# Editing a minibinder against a Streptomyces tail assembly chaperone

The target is a tail assembly chaperone from Streptomyces, possibly just one domain of it. Every structure and binding effect described here is computed, and none is measured.

Target sequence: MATVVSTADYTQKIAEDIPARIGSVSMTARCPKDVVWNELAKRHEAGDTSGSESMLMYLSAAIFGTDNGEKIRAMLDDPDNREVTYTSLGGVIGYLVEKWGPEAQAHFEALQAGTGNRQARRLAAKKTTAKKTAAKQVPRKRAAASRR

Starting design: RRKRELLEILYMILYDILQEIKRVIEELRSRLASVDSADSRERERLIERIRILEEDYEIMYERFIKVMKKIEEEEEEER

Co-folded model of the target and the binder:
């Protein structure tokens, strides 16, 4: 048997792989490397409205693999697929980020050290999302008010 | 280290999803404006897709606001 030195023999575990099912497709979710979290922060700071791919699709390919990312795009774009939506996919991605939390947080903190404008970025994001459809008011629950 | 960094990651993802939904809705509304009014099947498909995406936007927006509120609470706890 030929002797081949491999990076696979020296990898450090970052976080546990998680089995997932997106629509009808079973996939393995792998915690992204720090370069993925760096790219997320970079694109957000740029305030990107260009023609670059969505971060959701970038993350899907990074987490599930390029081929599965393409399947996820097809399911999202399929008007007859009622299960795979921005809501359900966003839920899966949010769950994964929370599950991997300590590893994702450690990489993100190392790269974001010293940035001082987080509050300004969050305020800008609120303004951008609010000026379109966020103005819809949610009806308050009809609690019995004994005013009358 | 702090729970706030995880929340920052989540808010960035949610923000991007909201912007993507908005771009797709705008594109579909443009296509709807150019569809032959006699082609009722295509018009109905576009209207239904826009409605679903608007519902997605509302759900994801509510999650986005909750994450932002949690970040504000974490900042207050560190005062």
């Amino acid at each position: 048997m030929a002797t081949v030195v491999s990076t696979a023999d020296y990898t450090q575990k970052i976080a546990e792989d998680i089995p997932a099912r997106i629509g009808s497709v079973s996939m393995t979710a792998r915690c992204p490397k720090d370069v993925v979290w760096n790219e997320l922060a970079k694109r957000h700071e740029a305030g990107d409205t260009s023609g670059s791919e969505s971060m959701l699709m970038y993350l899907s390919a990074a987490i599930f693999g390029t081929d599965n990312g393409e399947k996820i795009r097809a399911m999202l774009d399929d008007p007859d697929n009622r299960e795979v939506t921005y809501t359900s996919l966003g839920g899966v991605i949010g769950y994964l980020v929370e599950k991997w939390g300590p590893e994702a947080q450690a990489h993100f903190e190392a790269l974001q050290a010293g940035t001082g404008n987080r509050q300004a970025r969050r305020l800008a994001a609120k303004k951008t999302t609010a000026k379109k459809t966020a103005a819809k008011q949610v009806p308050r629950k009809r609690a019995a008010a004994s005013r009358r | 280290r702090r729970k706030r960094e995880l929340l920052e990651i989540l808010y960035m993802i949610l923000y991007d999803i909201l912007q993507e939904i908005k771009r797709v809705i705008e594109e579909l509304r443009s296509r709807l404006a150019s569809v032959d009014s006699a082609d009722s099947r295509e018009r109905e498909r576009l209207i239904e897709r826009i409605r679903i995406l608007e519902e997605d936007y509302e759900i994801m927006y509510e999650r986005f606001i909750k994450v932002m509120k949690k970040i504000e609470e974490e900042e207050e706890e560190e005062r």

The binder is a 79-residue minibinder with two helices. Helix 1 lays L6, I9, L10, M12, I13, I17 and I21 along a largely hydrophobic target surface that includes W37, L40, L56, Y86, I93 and V97. Among the binder's polar residues, D16 hydrogen-bonds to the backbone of target M55 and L56, and E20 pairs with target R73. Helix 2 covers target Y86 and T87 and reaches the target's C-terminal region. Each round edits the reference, meaning the best design so far, and is compared with it.

## Round 1: E5R, D16F, E20D

For the binder carrying E5R, D16F and E20D, predicted association with the target is favored over the starting design. In helix 1, R5 replaces a like-charge approach to target E109 with a salt bridge. F16 gives up the aspartate's backbone hydrogen bonds and packs against target L40, R43, H44 and M55, a plausible home for an aromatic ring. The shorter D20 hydrogen-bonds to target S54. The pose shifts, and no single edit can take the credit. This design becomes the reference.

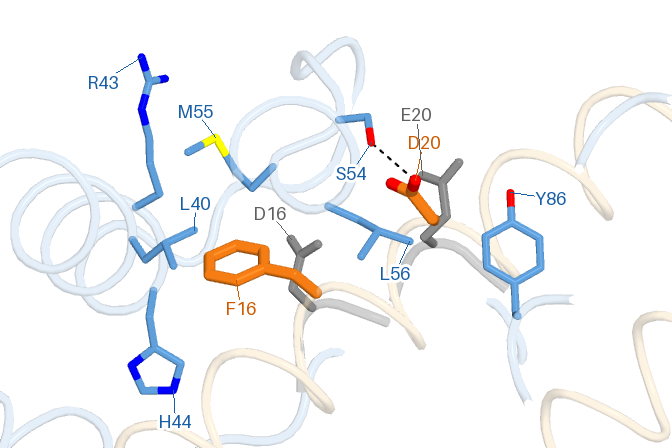
D16F and E20D near target L40, R43, H44, S54, M55 and Y86, with old side chains gray, new ones orange and target residues blue. The close-ups each come from a single predicted structure, whose polar contacts are dashed; the text follows the consensus of the predictions, so the two can differ.

## Round 2: F16Q, Y57L

Following F16Q and Y57L, the target is predicted to be bound far worse than by the reference. Of the ring's target partners, Q16 keeps only M55. Y57, in helix 2, only grazes the target, and L57 makes no lasting contact. Lost aromatic packing at 16 is the likelier cause, though it is not isolated. The reference stays.

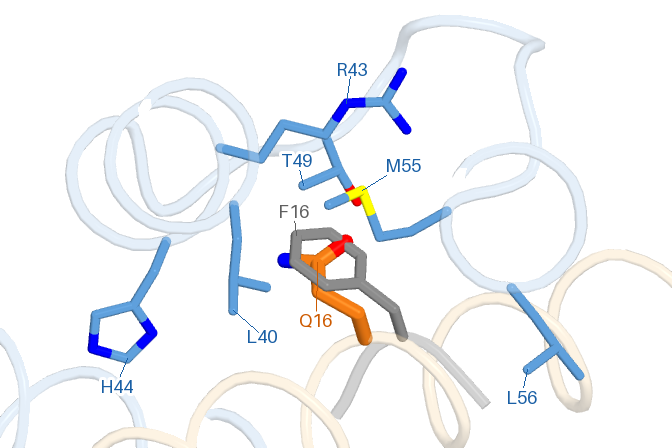
F16Q beside target L40, R43, H44 and M55.

## Round 3: R4K, R79Y

The computed verdict on R4K and R79Y is essentially unchanged binding. R4 sits near the like charge of target R121, whereas K4 has no steady partner. The binder's last residue stays off the target as either arginine or tyrosine. Neither edit is kept.

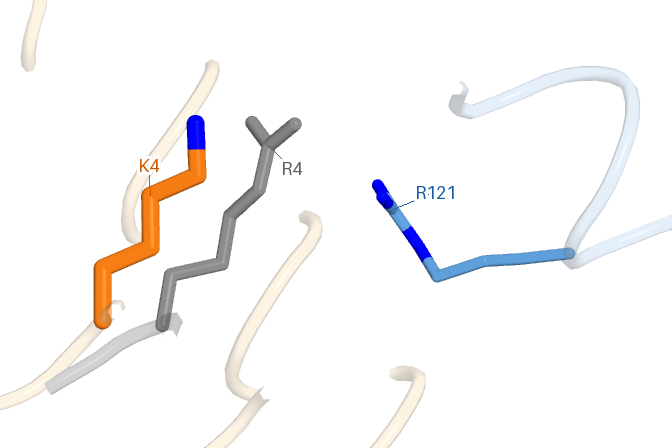
R4K with target R121.

## Round 4: F16M, R49I, Y57F

The F16M, R49I and Y57F substitutions together sharply reduce predicted affinity. M16 touches target R43, T49 and M55 but loses L40 and H44, suggesting that a flexible hydrophobic chain cannot stand in for the flat ring. In helix 2, I49 forfeits a salt bridge to target D77, which may also matter, while F57 meets target V138. All are discarded.

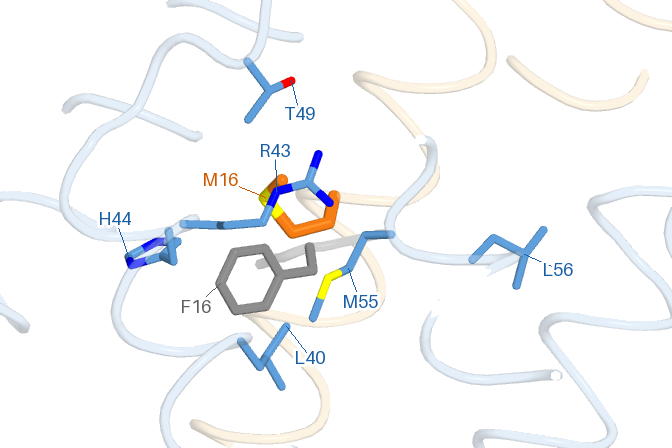
F16M among target L40, R43, H44, T49 and M55.

## Round 5: R4E, Q19K

Entry note: the R4E, Q19K variant is predicted to bind about as tightly as the reference. E4 removes the like-charge approach to target R121 without finding a partner. In helix 1, K19 trades packing on target T49 for a salt bridge to target D48. The tidier electrostatics bring no evident gain, and the reference stands.

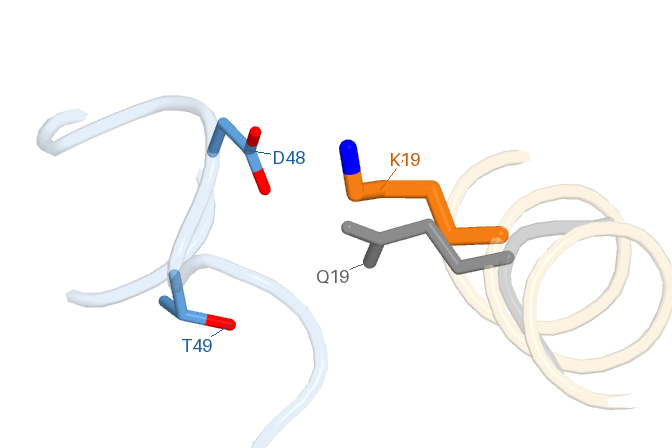
Q19K next to target D48 and T49.

## Round 6: R5Q, Y11F, E72D

With R5Q, Y11F and E72D, modelled association is on par with the reference. Q5 still touches target E109 but cannot form the salt bridge. F11 lacks the hydroxyl that bonds to target H44, yet keeps packing there and adds target R122 and A125. D72 gains a salt bridge to target R122. Gains and losses may cancel, and nothing is carried forward.

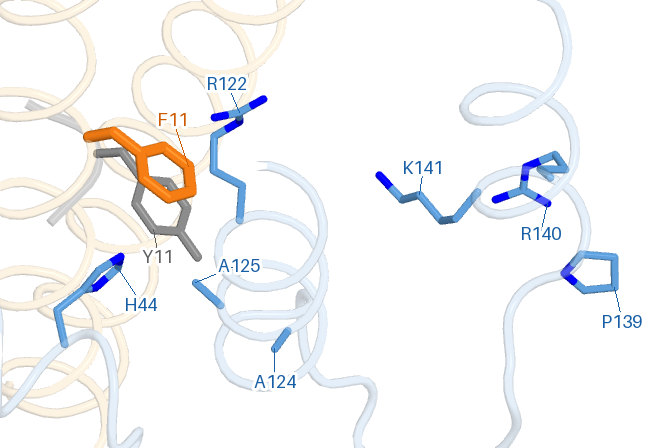
Y11F with target H44, R122 and A125.

## Round 7: I9R, M12L

After I9R and M12L, the target is expected to be bound better than by the reference. In helix 1, R9 gives up target V97 and F108, stays against target W37 and forms a salt bridge with target D34. L12 retains methionine's contacts with target L40 and A41 and adds H44, so the branched side chain may fit this patch more snugly. As the pose shifts, binder D20 gains a hydrogen bond to target Y86, while binder R5 loses its bridge to target E109. The two edits share the credit and enter the new reference.

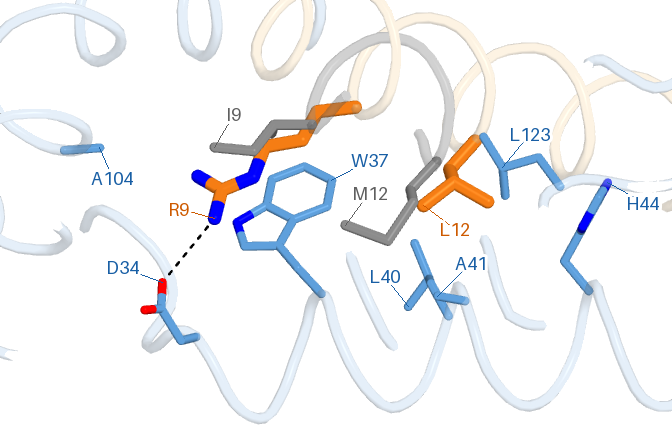
I9R and M12L near target D34, W37, L40, A41 and H44.

## Round 8: R45K, E62Q

For R45K and E62Q, the predicted verdict is much the same binding. Neither helix 2 position holds a steady target contact before or after, which probably explains the indifference. The reference is retained.

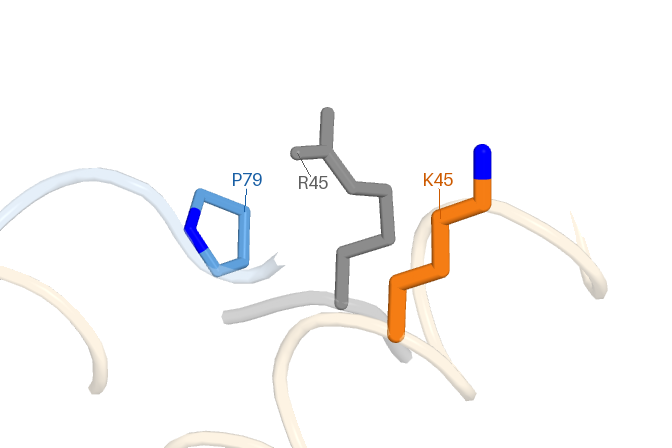
R45K with target P79.

## Round 9: R2K, R49H, Y57F

The R2K, R49H and Y57F substitutions are roughly neutral for predicted affinity. Near the binder's N-terminus, position 2 moves from target Q105 to E103. H49 touches target P79 as arginine does, and F57, like tyrosine, only skims the target's tail. Binder D20 loses its polar links to target R73 and Y86 at no evident cost. The edits are dropped.

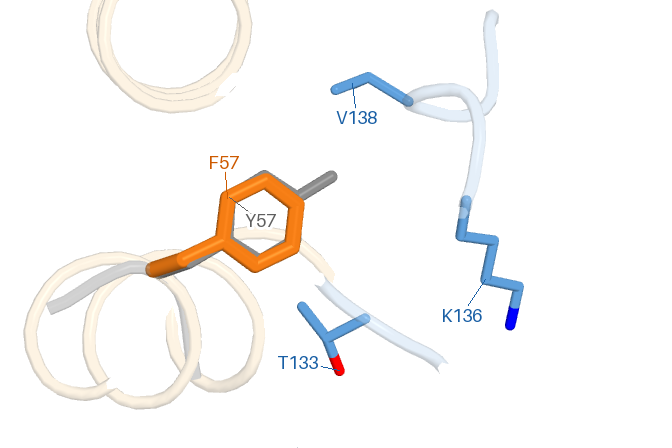
Y57F near target T133, K136 and V138, with the old binder laid onto the new pose.

## Round 10: E8T, Y11F, V24P

Entry note: the E8T, Y11F, V24P variant is predicted to bind less tightly than the reference. T8 loses the salt bridge to target R140, and F11 keeps its packing on target H44 but loses the hydrogen bond and target Q137. Position 24 hardly touches the target either way, but proline lacks a backbone NH and could distort helix 1. Since round 6 tolerates Y11F, the proline or the lost bridge seems more suspect. The reference stays.

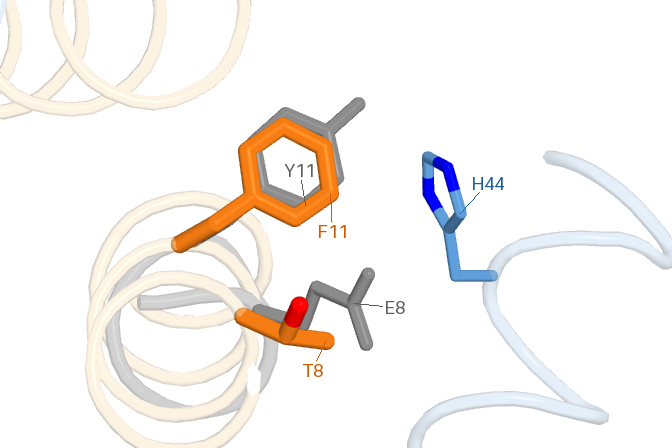
Y11F and E8T with target H44, the old binder laid onto the new pose.

## Round 11: R45K, M68E

For the binder carrying R45K and M68E, computed association is level with the reference. Position 45 remains off the interface. Late in helix 2, M68 rests on target Q137, while E68 merely brushes target T129, so the methionine contact appears dispensable. Neither edit is adopted.

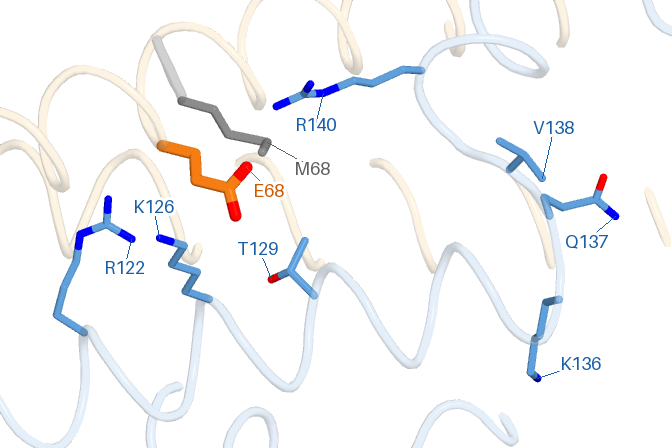
M68E with target T129, Q137 and nearby residues.

## Round 12: I21R, E75D

Following I21R and E75D, the target is predicted to be bound much worse than by the reference. I21, in helix 1, packs on target Y86, whereas R21 makes only glancing contact around it. Neighboring binder D20 also loses its links to target R73 and Y86. Position 75 has no steady contact in either form, so the likely cause is a long, charged side chain where a compact hydrophobic one fits. Both are discarded.

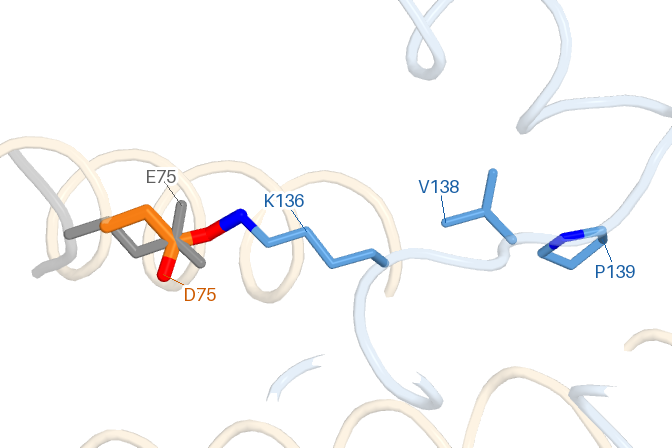
E75D with target K136, V138 and P139.

## Round 13: I13V, E62Q, M68E

The modelled verdict on I13V, E62Q and M68E is no appreciable change in binding. The smaller V13 keeps target W37 and I93 but loses V97. Binder L10 picks up target G94 and E98 as the pose shifts, perhaps compensating. Q62 stays off the target, and E68 lets go of target Q137. The reference is unchanged.

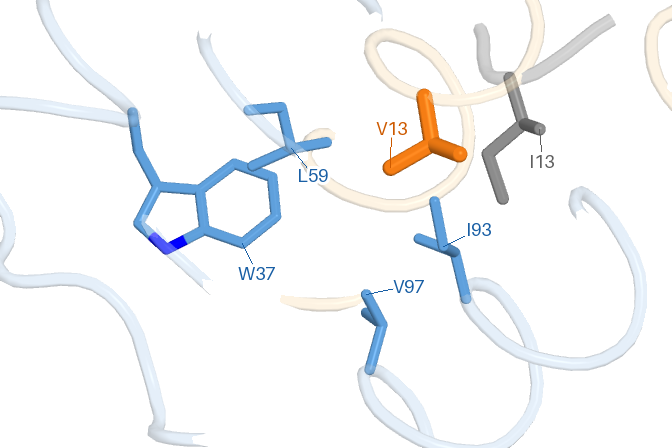
I13V among target W37, L59, I93 and V97.

## Round 14: R49H, Y57F

The R49H and Y57F substitutions leave predicted affinity about where it was. H49 preserves the contact with target P79, and F57 packs on target V138 where tyrosine only grazes the tail. Tolerance of Y57F here makes it a less likely cause of the drop in round 4. Neither edit is kept.

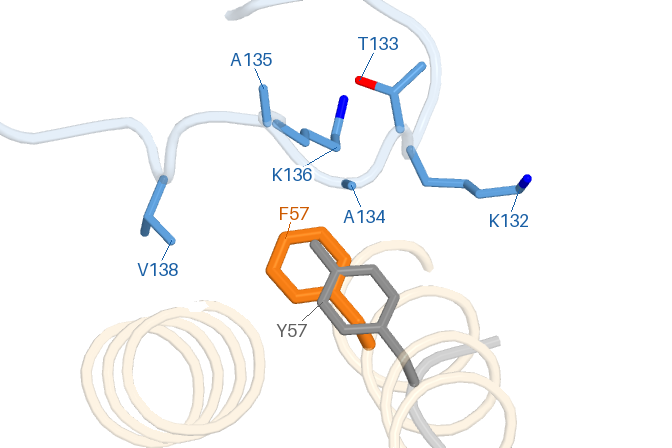
Y57F beside target T133, A134 and V138.

## Round 15: R5K, L6T, Y61M

Entry note: the R5K, L6T, Y61M variant is expected to bind about as tightly as the reference. K5 leaves target F108 and barely reaches target D34. T6 keeps leucine's contacts with target V97 and E98. In helix 2, M61 loses the tyrosine's packing on target A134 and A135, suggesting that this stretch of the tail contributes little. The reference holds.

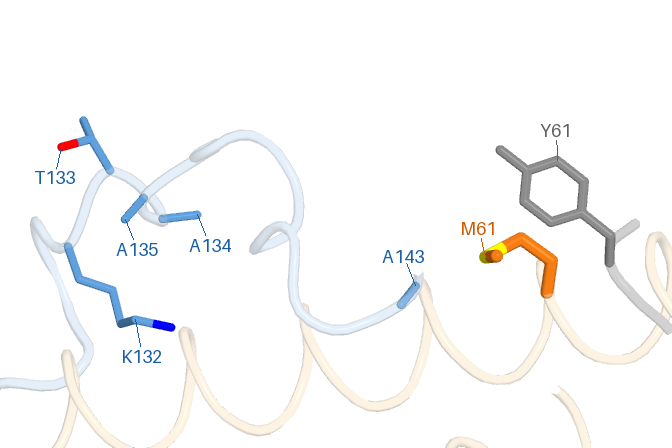
Y61M with target T133, A134 and A135.

## Round 16: I13V, E54K

With I13V and E54K, predicted association is comparable to the reference. V13 again holds target W37 and I93 and releases V97, while binder L10 gains target G94 and E98. The charge reversal at 54 in helix 2 involves no steady target contact. Both edits are set aside.

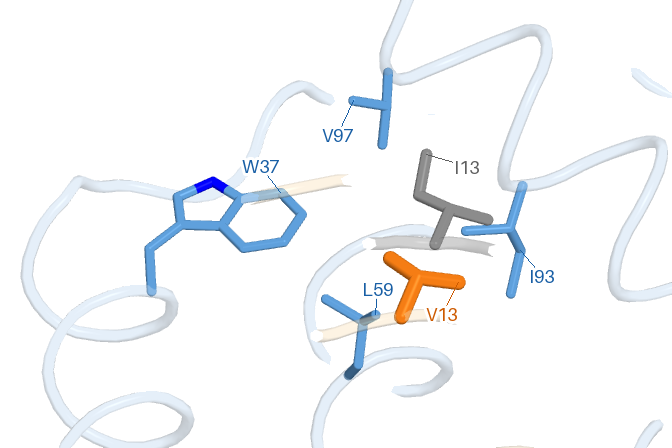
I13V with target W37, L59, I93 and V97.

## Round 17: L6F, R9M, I13A

After L6F, R9M and I13A, the target should be bound about as well as by the reference, according to the prediction. F6 adds target G101 to leucine's contacts. M9 loses the bridge to target D34 but packs on target W37, V97 and A104, and binder R5 takes over the bridge. A13 retains only faint contacts, so new packing at 6 and 9 may offset its small size. None is carried forward.

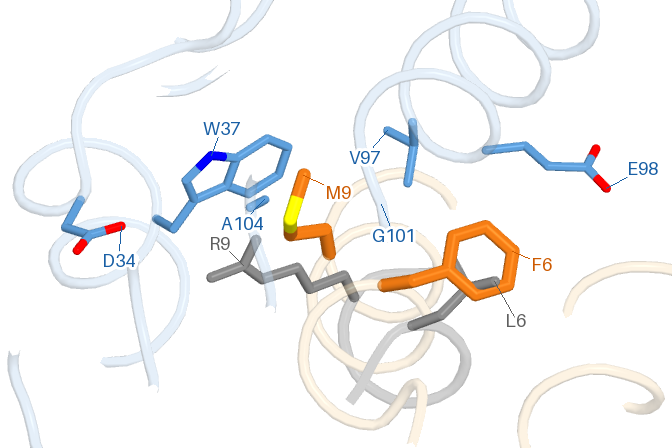
R9M and L6F near target D34, W37, V97, E98, G101 and A104.

## Round 18: Y11F, D56E, M68V

The predicted verdict on Y11F, D56E and M68V is similar binding. F11 packs on target H44 without the hydrogen bond. In helix 2, the longer E56 keeps its bond to target T87 and also reaches the backbone of target Y86 and T87. V68 loses target Q137. The added hydrogen bonds yield no net gain, and the reference stays.

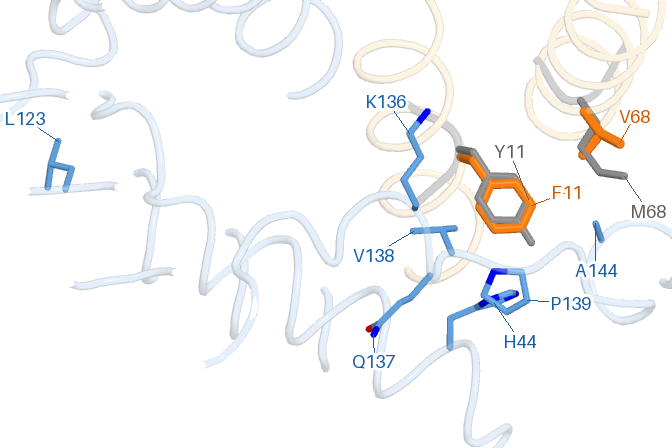
Y11F and M68V with target H44, Q137 and nearby residues.

## Round 19: R9I, M68W

The R9I and M68W substitutions are about neutral for computed affinity. Restoring I9 exchanges the bridge to target D34 for packing on target V97 and F108, with target W37 retained. W68 moves from target Q137 to A125. This hints that L12 matters more than R9 in round 7, although the accompanying tryptophan leaves that unproven. Neither edit is kept.

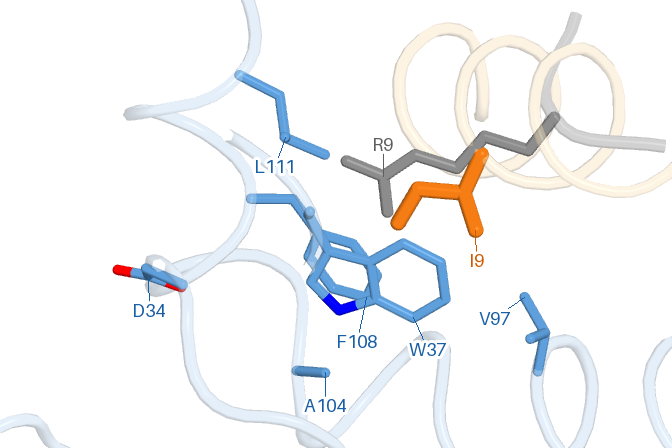
R9I among target D34, W37, V97 and F108.

## The final design

The best design overall comes from round 7 and carries E5R, I9R, M12L, D16F and E20D. It is predicted to bind better than the start, with a confidently modelled interface.

Final sequence: RRKRRLLERLYLILYFILQDIKRVIEELRSRLASVDSADSRERERLIERIRILEEDYEIMYERFIKVMKKIEEEEEEER

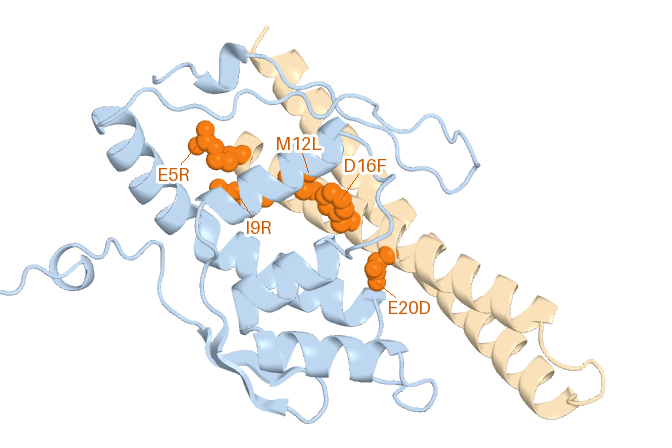
The final complex, with the target pale blue, the binder pale orange and side chains that differ from the start as orange spheres.

## What this target wants

The predictions favor an interface carried by binder helix 1. They point most clearly to phenylalanine at 16, against target L40, R43, H44 and M55, with leucine at 12 alongside. They also favor hydrophobic packing around target Y86, supplied by binder I17, I21 and L53. Binder D20 and D56 add hydrogen bonds there, though those of D20 to target Y86 can lapse without evident cost.

Other positions look more permissive. Against target W37, binder position 9 accepts arginine, isoleucine or methionine, and position 13 accepts valine, or alanine with accompanying edits. Tyrosine or phenylalanine at 11 serves against target H44. Extra surface salt bridges and changes at binder 61 and 68, facing the target's tail, show no predicted benefit.

The predictions argue against glutamine or methionine at 16, arginine at 21 and, more tentatively, proline at 24 or threonine at 8. Each appears only alongside other edits, so these cautions remain inferences.